# Tuning a minibinder against a bacterial thioredoxin-like protein

The starting design was a helical minibinder of 94 residues that lay against a bacterial thioredoxin-like fold domain-containing protein, mainly through binder helices 1 and 4. All structures and outcomes here were computed, and none was checked by experiment.

Target sequence: MKIEVLGSGCPRCHTLEKNARQAVQLLGLNAEVEHVTNLQHSIKRMQEVRAMSTPALVVDGKLVLQGKVPSATELVQLLASEVATQQG

Starting design: SSPRIEALVEVIEEFVKEYAEETLRVLEAFLRLIEKGMSPEEIREELEKIKDEEESNAIKILISFLMDMVEEDPEELREVVKKLIEKVKKYLNS

Predicted complex (target, then binder):
């Protein structure tokens, strides 16, 4: 599972990365979390997944949220739902 | 100057290639909000309204990046945005 954090590199983007890493740990997921910090690459990725707001969270190429910074607890629920959907 | 503000210059140069008029319009609106002395929260709210009216996904992304800049030093932002506006105007006239 690959998780991408996209955005401008602002404090909100770093908080989303932190909360996503915490949620991955709490779920025991085997997931790689990458914060895309190069602005040109981040814009390209956002266009590819059709994100329109920063920060954005992308799970295995799917845009799962944008323009929000959910808590680690909220991300646990979101990521658990994404895992259940992908498995069936 | 902030590394994030300097990176914005590079991003604007990419947007100008396809979205020069839209980029200029958005930058001028942003400058007006800064010059009014609006708070970061007020500027963000106004930019959100402008973003909702835009049709281009690329321009919505640009506006979202500007919304992330509102907490930077307002004098530095004003100077950089003024320079960017002049650069875009030169591009449009070339």
């Amino acid at each position: 599972m690959k998780i991408e954090v996209l955005g401008s590199g602002c404090p909100r983007c770093h908080t989303l990365e932190k909360n996503a890493r915490q949620a991955v740990q709490l779920l025991g997921l085997n997931a790689e979390v990458e914060h895309v910090t190069n602005l040109q690459h981040s814009i390209k990725r956002m266009q590819e997944v059709r994100a329109m707001s920063t920060p954005a969270l992308v799970v295995d190429g799917k845009l799962v949220l944008q323009g929000k910074v959910p808590s680690a607890t909220e991300l646990v629920q979101l990521l658990a739902s994404e895992v259940a959907t992908q498995q069936g | 100057s902030s590394p994030r503000i300097e990176a914005l210059v590079e991003v604007i140069e990419e947007f100008v290639k396809e979205y020069a008029e839209e980029t200029l319009r958005v930058l001028e609106a942003f400058l007006r909000l800064i010059e009014k002395g609006m708070s970061p929260e007020e500027i963000r709210e106004e930019l959100e309204k402008i973003k909702d009216e835009e049709e281009s996904n690329a321009i919505k992304i640009l506006i979202s990046f500007l919304m992330d800049m509102v907490e930077e030093d307002p004098e530095e932002l004003r100077e950089v945005v003024k320079k960017l506006i002049e650069k875009v105007k030169k591009y449009l006239n070339s």

On binder helix 1, R4 rested against target G9 and C10, while A7, V11 and F15 lined up along target L39 and I43. On helix 4, I61 met target I43, M46 and Q47, and F65 sat among target G7, S8, L39, I43 and T54. Binder K51, N57, K60, S64 and D68 followed the target loop from A51 to T54.

## Helix 1 beside target L39

Trial 1 made the substitutions A7Q+I50V. A7 had touched target L39, while I50 had no lasting contact with the target. The pair was predicted to be beneficial and became the working design. Q7 kept the packing and added a hydrogen bond to the L39 backbone. Elsewhere, the binder's E10 backbone bonded to target Q40, and S64 traded its bonds to target T54 for one to the M52 backbone. Glutamine's longer, polar side chain is a plausible cause, although the two substitutions were not separated here.

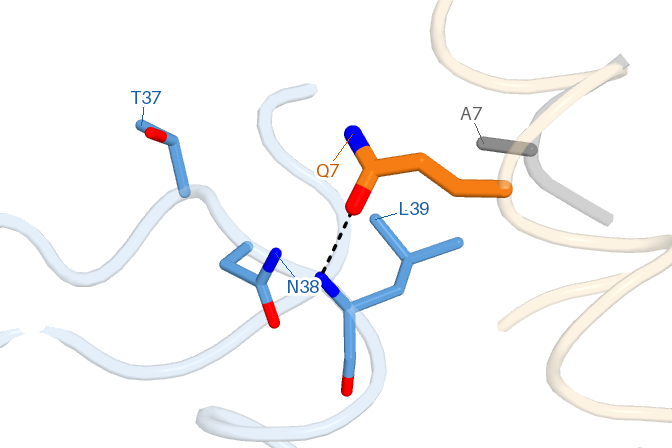
A7Q beside target T37, N38 and L39, with the old side chain in gray, the new one in orange and target residues in blue. Throughout, dashed lines are the polar contacts of just the one model drawn; the text goes by what most predictions agree on, which may be fewer bonds.

Trial 2 introduced L8F, at a leucine that only grazed target L39. This too was predicted to be beneficial, and it was kept. The phenylalanine hardly reached L39 either, but binder R4, V11 and E72 gained contacts with target L39, Q40 and P11, respectively, while F65 lost target M46. The larger ring may have acted indirectly, by adjusting how the helices sat.

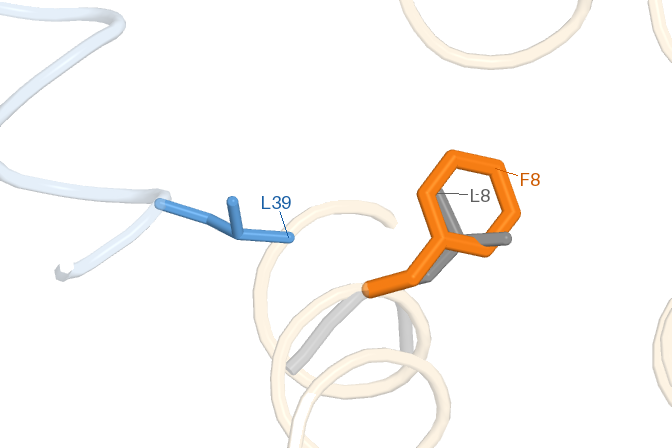
L8F next to target L39.

## Helix 4 and the binder's outer surface

Trial 3 combined E13R+F30A+N57L+S94Q. Only N57 had engaged the target, through a hydrogen bond to the A51 backbone. The set was predicted to be beneficial, so all four were carried forward. L57 gave up that bond and lay against target Q47, R50 and M52. Methionine and the aliphatic stretches of glutamine and arginine probably make good neighbours for leucine, but the other substitutions may have contributed.

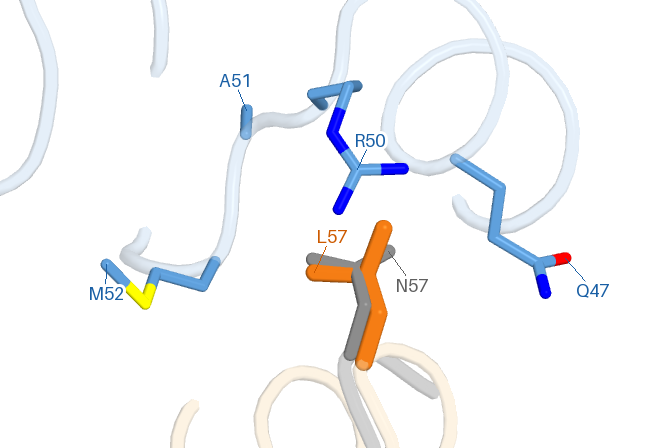
N57L among target Q47, R50, A51 and M52.

Trial 4 tested K36S on helix 2, away from the target. The prediction was neutral, and the working design stayed as it was. Serine made no contact either.

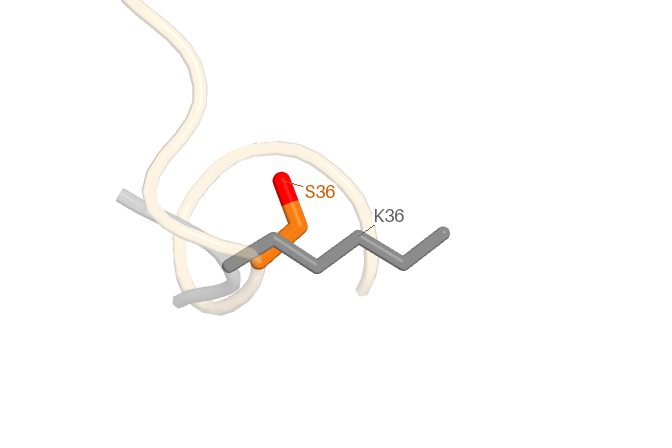
K36S, with no target residue near enough to draw.

Trial 5 applied L57I+A58E+K60L+F65Y. L57 had lain on target Q47, R50 and M52, A58 had brushed Q47, K60 had touched M52, and F65 had filled the pocket between G7, S8, L39, I43 and T54. Together they were predicted to be strongly deleterious. I57 and L60 kept the same partners, while E58 hydrogen-bonded to target Q47 and Y65 to the G7 backbone. However, binder R4 lost its bond to target G9, and I61 lost Q47. Burying new polar groups may have cost more than their bonds returned, though no single substitution can be blamed.

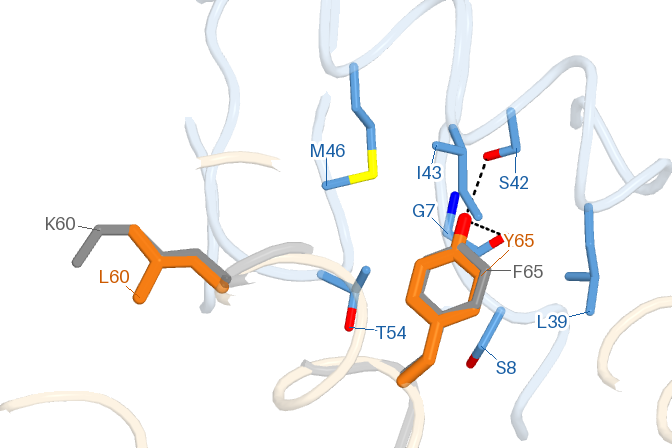
F65Y and K60L, with target residues including G7, S8, L39, I43 and T54.

## The rim and the helix 1 face

Trial 6 tried E10Q, where the glutamate had skimmed target Q40. It was predicted to be neutral and was not kept. Glutamine stayed just as marginal, suggesting that the charge mattered little.

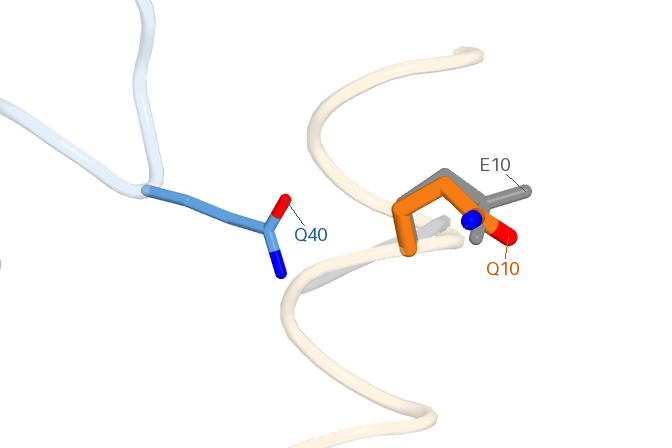
E10Q near target Q40.

Trial 7 made M69L, at a position without a steady target partner. Again the predicted effect was neutral, so methionine stayed. L69 also remained off the target, although binder F65 picked up target M46 and R4 shifted from target L39 to C10.

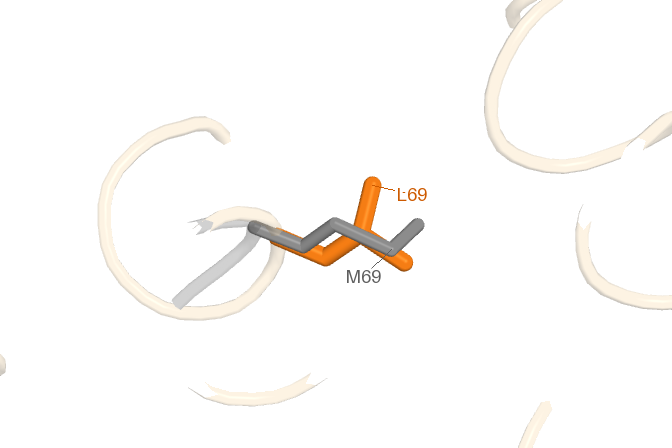
M69L, with no target residue within drawing range.

Trial 8 paired E41K+S56P, in helix 3 and the following loop, where neither residue had held on to the target. The pair was predicted to be deleterious. The new residues made no contacts, and binder R4 lost its packing against target G9. The contacts explain little here, though proline might have constrained the loop leading into helix 4.

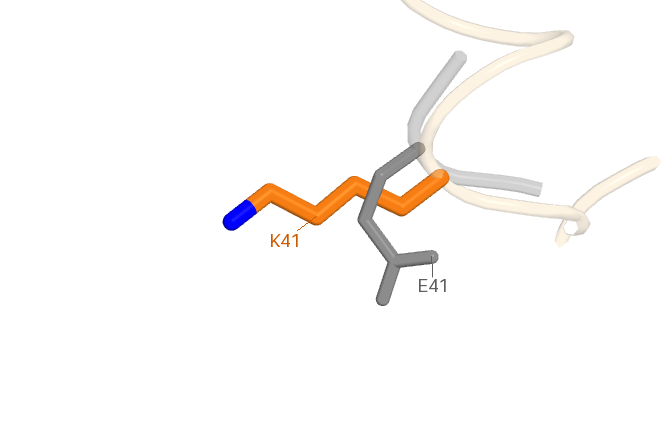
E41K, with no target residue close enough to show.

In trial 9, Q7V replaced the glutamine that touched target L39 and bonded to its backbone. The predicted effect was strongly deleterious. Valine still touched L39, but its side chain could not hydrogen-bond, and binder V11 and F15 lost target L39 and I43, respectively. The glutamine probably helped seat helix 1, and a β-branched replacement may also have fitted the helix poorly.

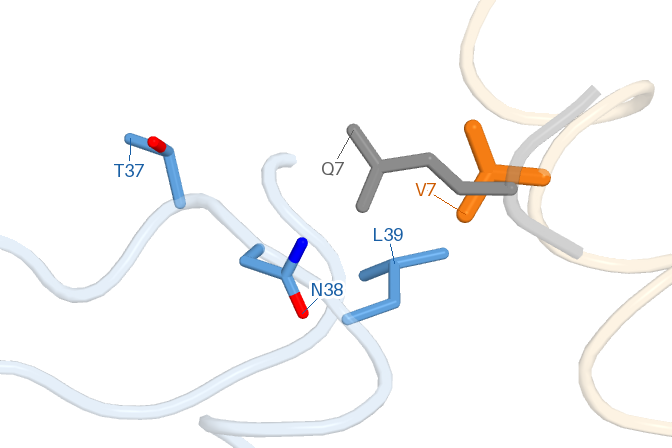
Q7V beside target T37, N38 and L39.

## The aromatic pocket and its surroundings

Trial 10 introduced R4K+F65D. R4 had bonded to the target G9 backbone and touched G9 and L39, while F65 had occupied its pocket. This combination was predicted to be strongly deleterious. The binder took up a different pose, with K4 against target P11 and D65 bonding to S8 and touching C10. A small, charged residue likely could not replace the ring against target L39 and I43, although losing arginine may also have mattered.

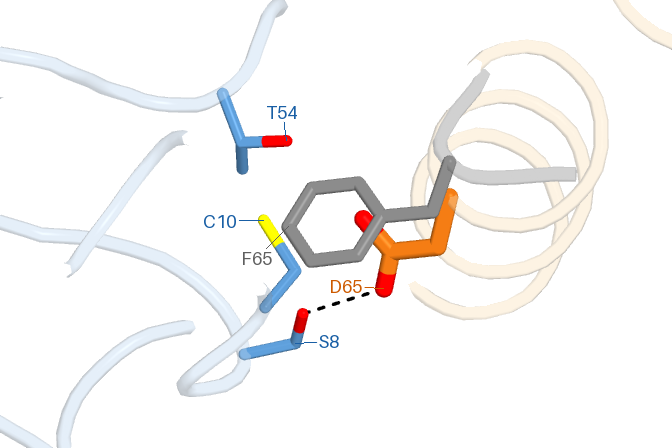
F65D with target S8, C10 and T54, the old binder overlaid on the new pose.

Trial 11 brought together E10Q+M69L, at one position barely reaching target Q40 and another out of contact. Like each substitution alone, the pair was predicted to be neutral and was set aside. Q10 made a backbone hydrogen bond to target Q40, and F65 gained target M46, with no evident benefit.

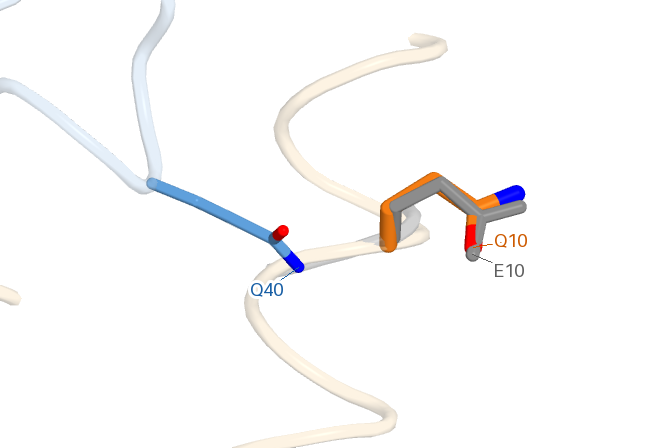
E10Q alongside target Q40.

Trial 12 tested K36S+K51R+E53R+K87E. Of these, only K51 had reached the target, bonding to S53 and the M52 backbone. The prediction came out neutral, leaving the working design unchanged. R51 kept the S53 bond, binder I61 gained target M52, and S64 switched from target T54 to the M52 backbone. This loop seemed to accept more than one bonding arrangement.

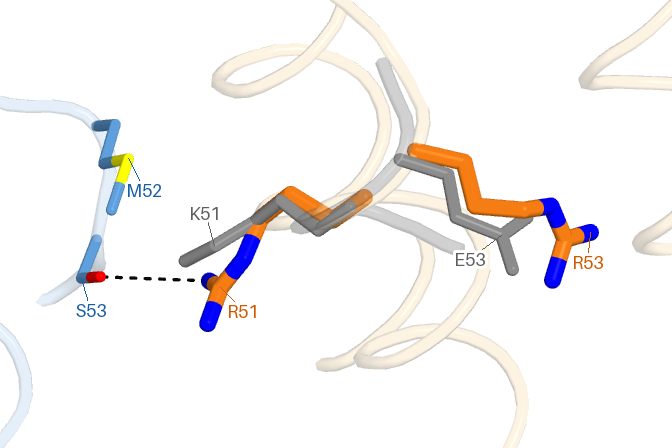
K51R and E53R near target M52 and S53.

Trial 13 made F65W alone, changing the ring that sat among target G7, S8, L39, I43 and T54. Tryptophan was predicted to be deleterious. It kept all those partners except T54, while binder V11 lost target I43 and R4 moved from L39 to C10. The larger ring probably fitted less well and nudged helix 1.

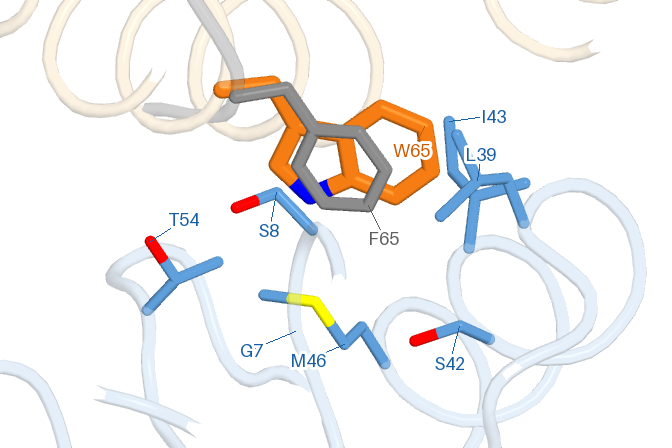
F65W among target G7, S8, L39, S42, I43, M46 and T54.

Trial 14 reversed two charges with E6R+K90E, at positions lacking steady target contact. The swap was predicted to be neutral and was not adopted. Both new side chains stayed clear of the target, which likely explains the indifference.

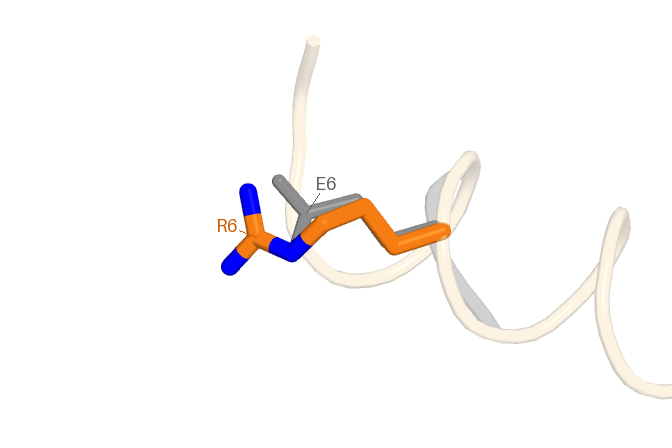
E6R, with no target residue near enough to appear.

## Along the target's loops and helix

Trial 15 combined L57Y+A58Q+F65Y+D68H. L57 had touched target Q47, R50 and M52, A58 had grazed Q47, and F65 had filled the pocket. D68 had hydrogen-bonded to target S8 and T54, touched C10 and formed a salt bridge with R12. The set was predicted to be strongly deleterious. New hydrogen bonds did form, from Y57 to the target R50 and A51 backbones, Q58 to Q47, and Y65 to S42. But H68 lacked the S8 bond and the salt bridge, and binder R4 let go of target G9 and L39. Those losses may have outweighed the gains.

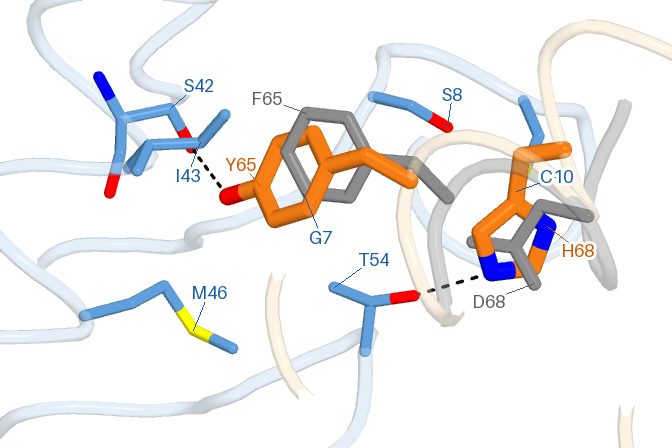
F65Y and D68H with target residues including S8, C10, S42 and T54.

Trial 16 tried K60Y+S64N. K60 had leaned on target M52, and S64 had bonded to the side chain and backbone of T54. The predicted result was deleterious. Y60 still touched M52, and N64 bonded to the target M52 and T54 backbones, but binder K51 lost its bonds to M52 and S53. Either bulkier residue could have crowded this loop.

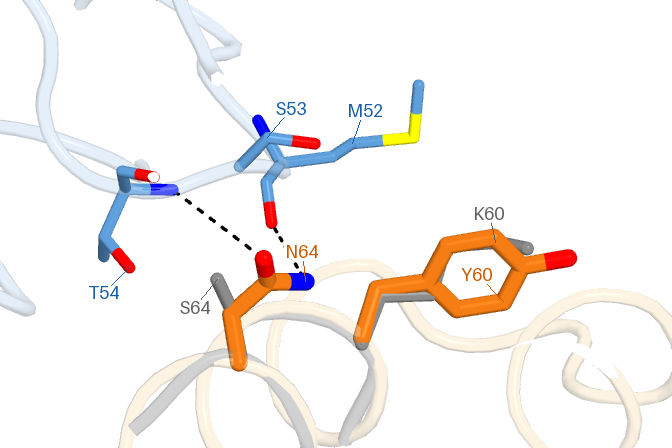
S64N and K60Y against target M52, S53 and T54.

Trial 17 applied V11R+R44K+K60V+E72L. V11 had nestled against target L39, Q40 and I43, R44 had sat near the like-charged R12, K60 had touched M52, and E72 had touched P11. The combination was predicted to be strongly deleterious. The binder could not be placed reliably, so no new contacts could be read. Forcing arginine into a largely hydrophobic patch is one plausible cause, but it was not tested alone.

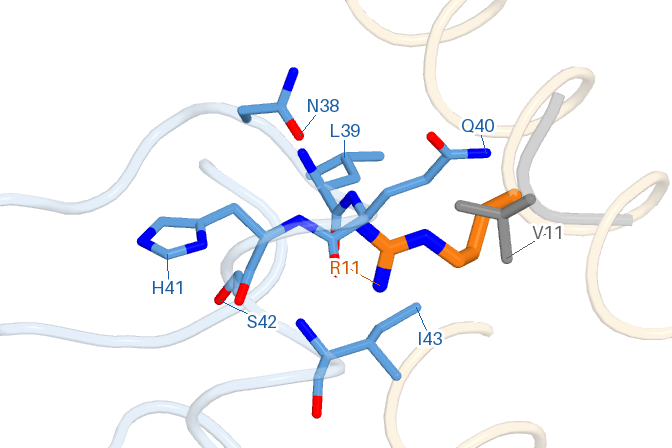
V11R near target L39, Q40 and I43, with the variant overlaid on the earlier design's pose.

## What this target wants from a binder

The best design was the one from trial 3, carrying A7Q+L8F+E13R+F30A+I50V+N57L+S94Q. It was predicted to be far better than the start, with a confidently modelled interface.

Final design: SSPRIEQFVEVIREFVKEYAEETLRVLEAALRLIEKGMSPEEIREELEKVKDEEESLAIKILISFLMDMVEEDPEELREVVKKLIEKVKKYLNQ

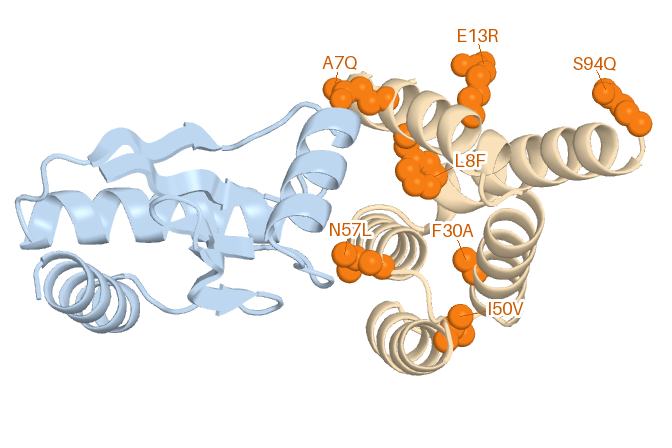
The final complex, with the target in pale blue, the binder in pale orange and side chains that differ from the start as orange spheres.

The predictions favored a hydrophobic centre, with binder V11, F15, I61 and F65 covering the target surface around L39 and I43. Phenylalanine suited position 65 better than tryptophan, and tyrosine or aspartate there appeared only in strongly deleterious combinations. Single substitutions supported glutamine at 7, which bonded to the target backbone, and phenylalanine at 8. Leucine at 57, beside target M52, had support only as part of a group.

Around that centre, the favored designs kept R4 by target G9, a basic residue at 51 by S53, a small serine at 64 by T54, and D68 by S8 and R12, although none of these was varied alone. The predictions argued against valine at 7 and extra bulk at 65, and more tentatively against charge in the hydrophobic centre or proline just before helix 4. Most changes away from the interface were neutral, and added hydrogen bonds did not rescue variants that lost key existing contacts.